# An antibody Fv against biotin carboxyl carrier protein

The starting design was an antibody Fv set against the biotin carboxyl carrier protein of bacterial acetyl-CoA carboxylase. All structures and binding outcomes here were computed, and none was tested experimentally.

Target: MVGTFYSAPEPGADPYVKAGSRVAAGQVVCIIEAMKIMNEIEAEVAGLVREVCVENAQPVEFGQPLFRVDPHG

Starting design: VH: QVQLQESGPGLVKPSETLSLTCTVSGGSISNYHRSWVRQPPGKGLEWIGYILYAELTYYNPSLKSRLTISVDMSKSQFSLTLSSATAADTAVYYCARGGTGSLRNVLYYWGQGTLVTVSS VL: DIVMTQSPLSLPVTPGEPASISCRSSQSLLGYGDYYYLAWYLQKPGQSPQLLIYLASNRASGVPDRFSGSGSGTDFTLKISRVEAEDVGVYYCMQNVRGPYTFGQGTRLEIK

Numbering runs sequentially along each chain and follows no antibody scheme.

The Fv sat around the target's Ala8–Pro11 loop. Light-chain Tyr32 lay along it, while light-chain Gly99 and Tyr101 hydrogen-bonded to target Glu10. Nearby, light-chain Gly33 bonded to target Tyr6, and light-chain Tyr35 to the target's Lys36 backbone. Heavy-chain Leu52, Tyr53 and Leu56 together covered target Pro9, Asp14, Tyr16 and Gln27, with heavy-chain Asn31 beside target Val28. From heavy-chain CDR3, Gly101 and Arg104 reached a target strand at Glu40.

## Light-chain CDR1 and heavy-chain CDR2

The first step combined light-chain Tyr32Lys, Tyr35Phe and Arg98Asn, which likely disfavored complex formation strongly. No reliable pose emerged, so the new contacts were unknown. Tyr32 had covered a broad patch from target Tyr6 to Pro11, and lysine is plausibly a poor substitute for that flat ring.

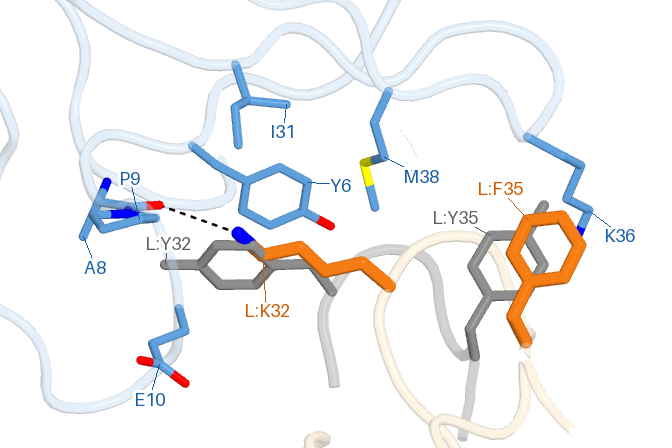
Light-chain Tyr32Lys and Tyr35Phe near target Tyr6, Pro9 and Lys36, with old side chains gray, new ones orange and target residues blue. These views use one predicted model apiece and draw its polar contacts as dashes; a bond that most other predictions lack is treated as absent in the text.

With heavy-chain Asn31Gln, Tyr50Phe and Leu52Phe, predicted binding came out much weaker than for the starting design. The complex could not be modelled with confidence. Asn31 had bonded to target Gly26, Val28 and Glu42, and Leu52 had rested on target Pro9 and Tyr16; larger side chains may have fitted poorly.

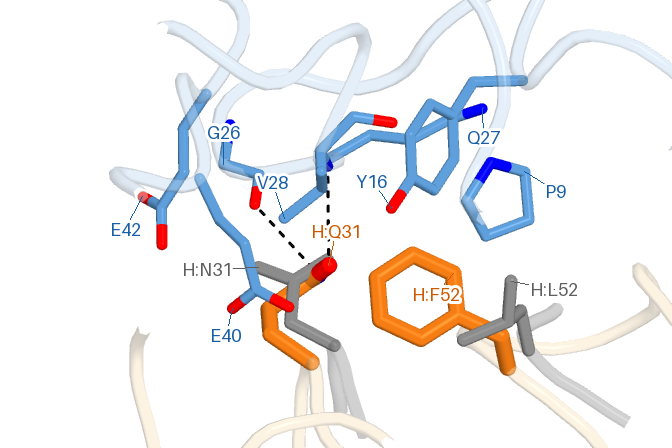
Heavy-chain Asn31Gln and Leu52Phe near target Pro9, Tyr16, Val28 and Glu42.

The variant with heavy-chain Tyr50His and Leu56Lys plus light-chain Tyr32Lys was expected to bind far less tightly than the starting design. Again the pose was uncertain. The recurrence of Lys32 made it a suspect, though heavy-chain Leu56, which had lain against target Asp14 and Tyr16, was also gone.

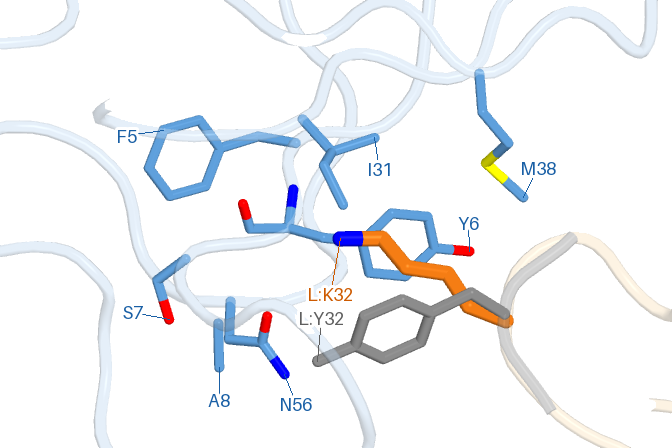
Light-chain Tyr32Lys, laid onto the earlier design's pose, near target Tyr6, Ala8 and Met38.

Heavy-chain Tyr53Phe with light-chain Tyr32Trp likely favored complex formation, and this became the best design so far. Where Tyr53 had met only target Gln27, Phe53 also reached Tyr16 and Val28. Trp32 kept a ring against target Tyr6, Ala8, Glu10 and Pro11 but gave up the tyrosine's backbone hydrogen bonds. Better nonpolar packing may have compensated, although neither mutation was tested alone.

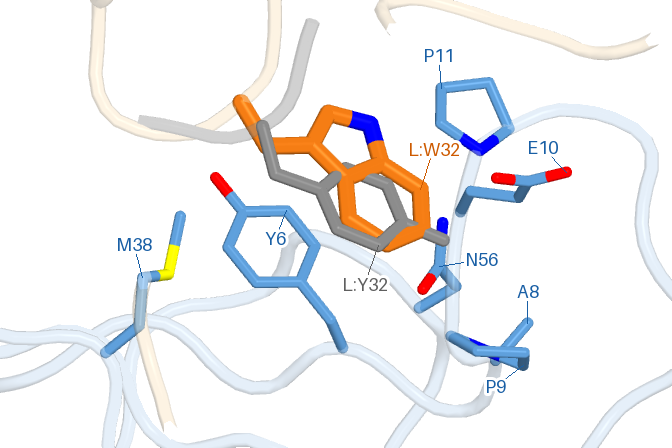
Light-chain Tyr32Trp against target Tyr6, Ala8, Glu10 and Pro11.

With heavy-chain His33Phe, Phe53Arg and Ser102Lys added, predicted binding came out stronger again, giving a new best design so far. His33 and Ser102 had only grazed the target. Now Phe33 packed on target Pro9, and Lys102 lay along target Met38 to bond with the Lys36 backbone. Arg53 still covered target Tyr16 and Gln27 and added a bond to the Tyr16 backbone. Long basic side chains can pack with their stems and donate hydrogen bonds at their tips, which may have helped here.

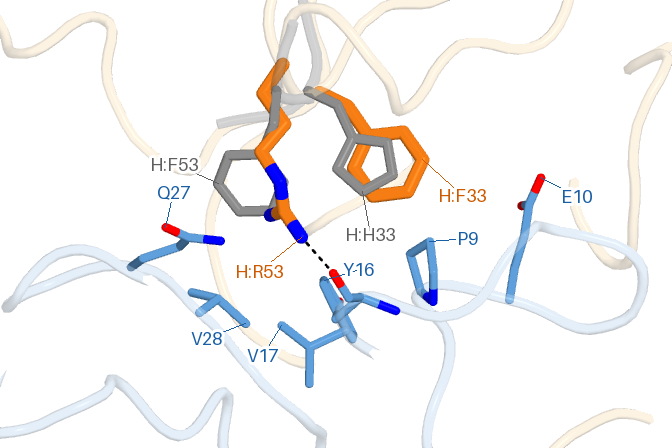
Heavy-chain Phe53Arg and His33Phe near target Pro9, Tyr16 and Gln27.

The variant with heavy-chain Arg53Phe and Tyr58Lys plus light-chain Tyr37Asp was expected to bind less tightly than the best design so far. Phe53 regained target Val28 but could not bond to the Tyr16 backbone, and heavy-chain Leu56 slipped off target Pro9 and Tyr16. Neither Lys58 nor Asp37 engaged the target. This suggested a preference for Arg53 without proving it.

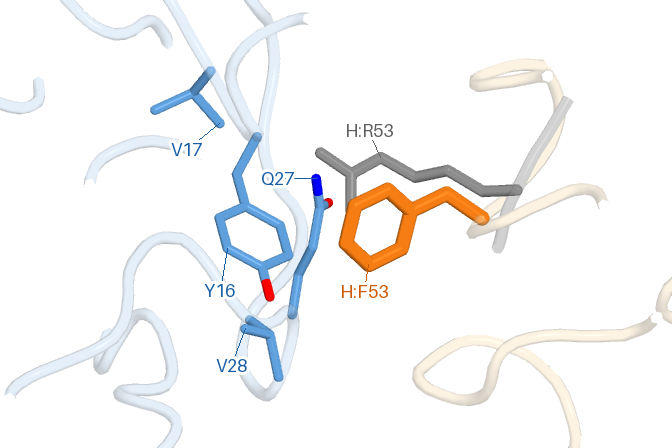
Heavy-chain Arg53Phe beside target Tyr16, Gln27 and Val28.

## The CDR3 loops and the surroundings of target Glu10

Heavy-chain Gly101Phe with light-chain Asn96Thr likely disfavored complex formation by a wide margin. Position 96 remained peripheral, but Phe101 lost the glycine's backbone bond to target Glu40, and neighboring heavy-chain Lys102 let go of target Lys36. A new salt bridge from heavy-chain Arg104 to Glu40 did not rescue the design. The loop may need glycine's flexibility or small size.

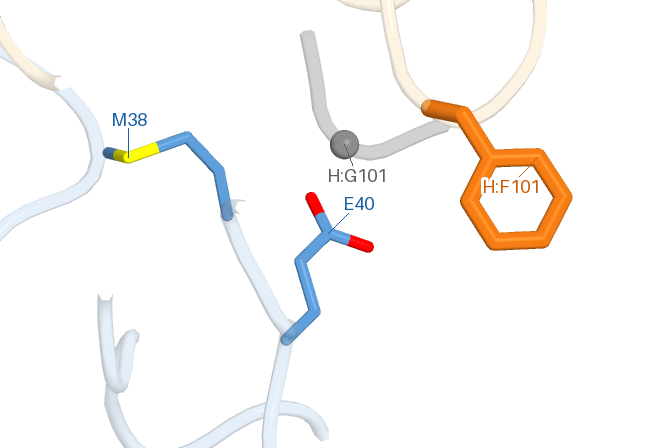
Heavy-chain Gly101Phe near target Met38 and Glu40.

With heavy-chain Asn31Asp and light-chain Trp32Tyr and Tyr35Val, predicted binding came out weaker than for the best design so far. Tyr32 recovered its backbone bonds to target Ala8 and Glu10. However, Asp31 lost the bond to the target's Gly26 backbone, perhaps because a carboxylate cannot donate as an amide does, and the short Val35 no longer reached target Lys36.

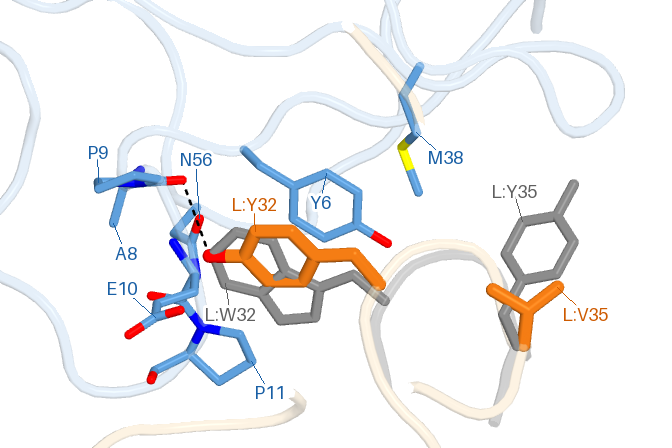
Light-chain Trp32Tyr and Tyr35Val near target Tyr6, Ala8, Glu10 and Met38.

The variant with heavy-chain Tyr58Leu and light-chain Tyr101Glu was expected to bind much less tightly than the best design so far. Leu58 merely brushed the target. Tyr101 had packed on target Glu10 and hydrogen-bonded to it, whereas Glu101 put one negative charge beside another. Repulsion was the probable cause, and heavy-chain Gly101 and Lys102 lost their contacts too.

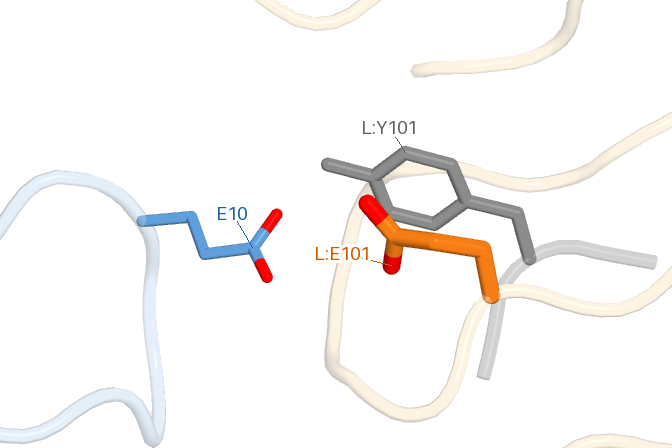
Light-chain Tyr101Glu beside target Glu10.

Heavy-chain Phe33Tyr with light-chain Tyr35Pro likely disfavored complex formation. Tyr33 traded packing on target Pro9 for hydrogen bonds to its backbone and to Glu10. Pro35 lost the bond to target Lys36, and heavy-chain Asn31, Gly101 and Lys102 each lost a bond as well. The gains around Glu10 apparently did not cover these losses.

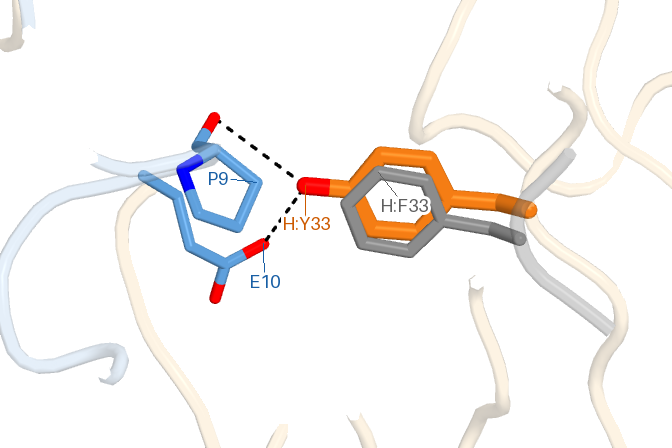
Heavy-chain Phe33Tyr beside target Pro9 and Glu10.

With heavy-chain Arg53Asn and Leu56Asn, predicted binding came out weaker than for the best design so far. Asn53 fell short of target Tyr16 and Gln27. Asn56 bonded to the target backbone at Asp14 and Pro15 but gave up leucine's packing on Pro9, Asp14 and Tyr16. This patch seemed to need some nonpolar cover.

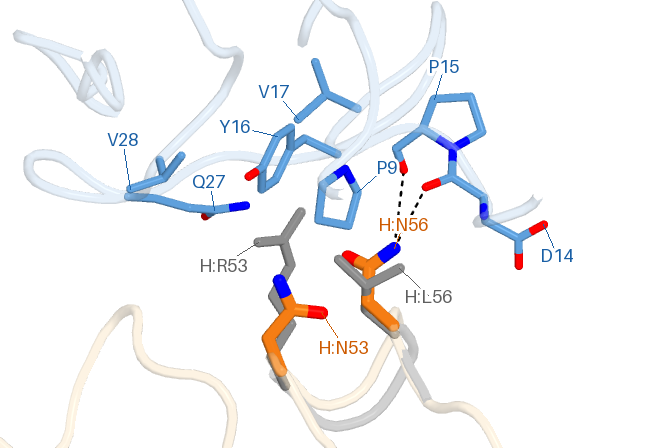
Heavy-chain Leu56Asn and Arg53Asn near target Asp14, Pro15, Tyr16 and Gln27.

The variant with heavy-chain Phe33Tyr and light-chain Trp32Tyr was expected to bind about as well as the best design so far, and was not carried forward. Tyr33 stayed on target Pro9 and bonded to Glu10, while heavy-chain Asn105 lost its own Glu10 bond. Tyr32 spread more widely than tryptophan and bonded to the target backbone. Since the tyrosines were tolerated together, the accompanying mutations, including those at light-chain 35, better explained their earlier setbacks.

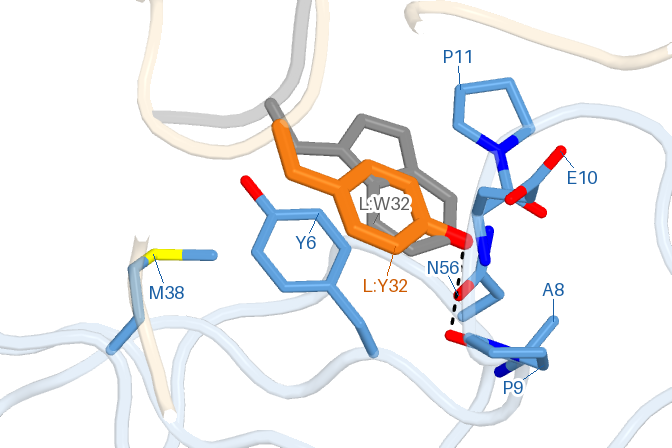
Light-chain Trp32Tyr along target Tyr6, Ala8, Pro9, Glu10 and Pro11.

## Backbone contacts and the flanking loops

Heavy-chain Arg53Ser with Gly101Tyr likely disfavored complex formation. Ser53, like asparagine, was too short to keep arginine's contacts. Tyr101 lost the backbone bond to target Glu40 and only grazed Met38, while heavy-chain Lys102 disengaged, echoing the disturbance seen with phenylalanine at 101.

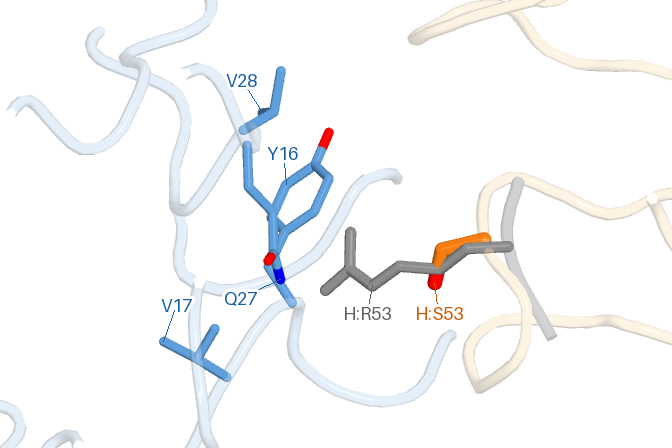
Heavy-chain Arg53Ser near target Tyr16 and Gln27.

With light-chain Gly33Leu and Asn96Tyr, predicted binding came out far weaker than for the best design so far. No dependable pose was found. Gly33 had bonded to target Tyr6 through its backbone, and Asn96 had sat at the edge of target Glu10. Added bulk at either site may have prevented a close approach.

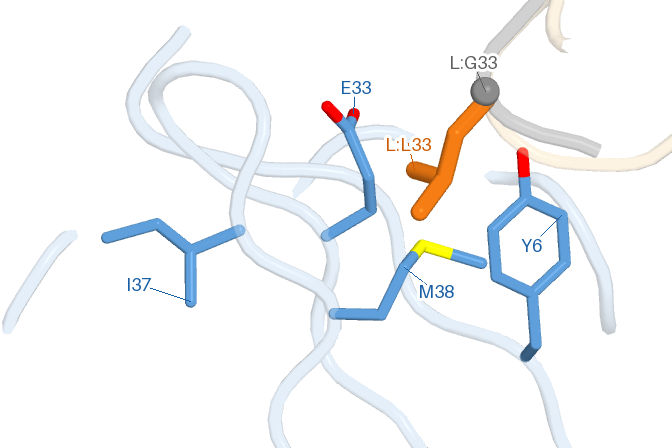
Light-chain Gly33Leu, laid onto the earlier design's pose, near target Tyr6, Glu33 and Met38.

The heavy-chain Leu56Arg and Gly101Val variant was expected to bind far less tightly than the best design so far. With the pose unresolved, contacts could not explain this. The step did put a charge where leucine had covered target Pro9 and Tyr16, and a branched residue where glycine had approached target Glu40.

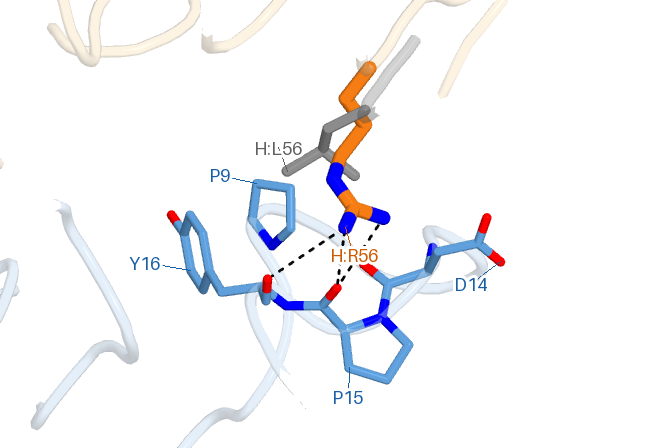
Heavy-chain Leu56Arg near target Pro9, Asp14 and Tyr16.

Heavy-chain Asn31Asp and Tyr50Pro with light-chain Arg98Leu likely disfavored complex formation severely. The model gave no trustworthy placement. Arg98 had been marginal, but in the best design so far Tyr50 packed on target Glu10 and bonded to it. Proline would remove that hydroxyl and could distort the backbone, while Asp31 again removed the amide facing target Gly26.

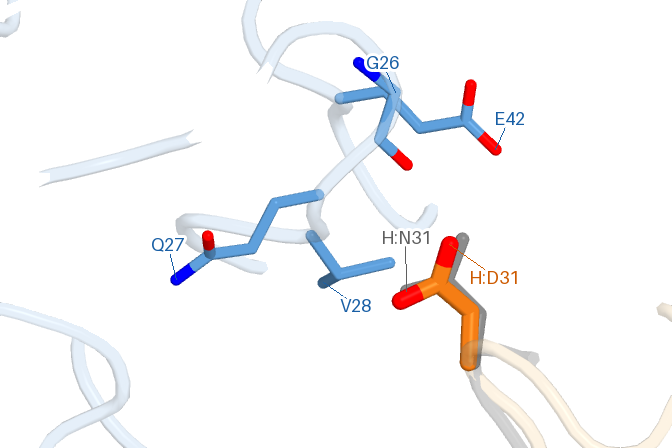
Heavy-chain Asn31Asp, laid onto the earlier design's pose, near target Gly26, Val28 and Glu42.

With heavy-chain Lys102Phe and light-chain Trp32Asn, predicted binding came out much weaker than for the best design so far. Phe102 packed on target Lys36, Ile37 and Met38 but lost lysine's backbone bond. Asn32 kept target Tyr6 and Pro11 while losing Ala8 and Glu10. Like the Lys32 steps, this was consistent with a need for a ring at light-chain 32.

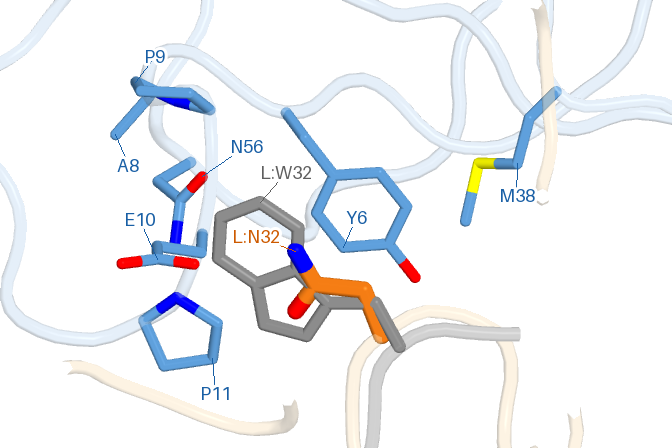
Light-chain Trp32Asn near target Tyr6, Ala8, Glu10 and Pro11.

## The interface as a whole

The best design overall carried heavy-chain His33Phe, Tyr53Arg and Ser102Lys with light-chain Tyr32Trp. It was predicted to bind far better than the start, though the modelled interface was only moderately confident.

Final design: VH: QVQLQESGPGLVKPSETLSLTCTVSGGSISNYFRSWVRQPPGKGLEWIGYILRAELTYYNPSLKSRLTISVDMSKSQFSLTLSSATAADTAVYYCARGGTGKLRNVLYYWGQGTLVTVSS VL: DIVMTQSPLSLPVTPGEPASISCRSSQSLLGWGDYYYLAWYLQKPGQSPQLLIYLASNRASGVPDRFSGSGSGTDFTLKISRVEAEDVGVYYCMQNVRGPYTFGQGTRLEIK

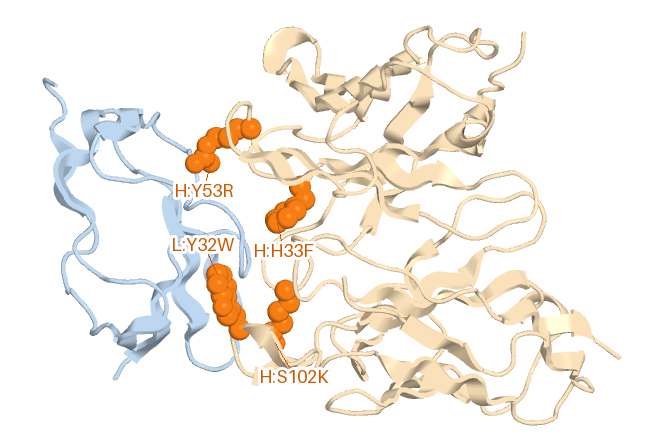
The whole final complex, with the target pale blue, the binder pale orange and side chains that differ from the start as orange spheres.

Because mutations always came in groups, the preferences at individual positions are inferences. The predictions favor aromatic cover for the target's Ala8–Pro11 loop: tryptophan or tyrosine at light-chain 32, and phenylalanine or tyrosine at heavy-chain 33. Target Glu10 is best served by hydrogen-bond donors, here light-chain Tyr101 and heavy-chain Tyr50 and Asn105.

Around target Tyr16, they favor leucines at heavy-chain 52 and 56 and the reach of arginine at heavy-chain 53. Exposed target backbone is met by heavy-chain Asn31, Lys102 and Arg104 and by light-chain Tyr35. Glycine is favored at heavy-chain 101 and light-chain 33, where the binder's own backbone makes the contact.

The predictions argue against an acid beside target Glu10, bulk at those glycines, a nonaromatic residue at light-chain 32, and short side chains at heavy-chain 53 or light-chain 35.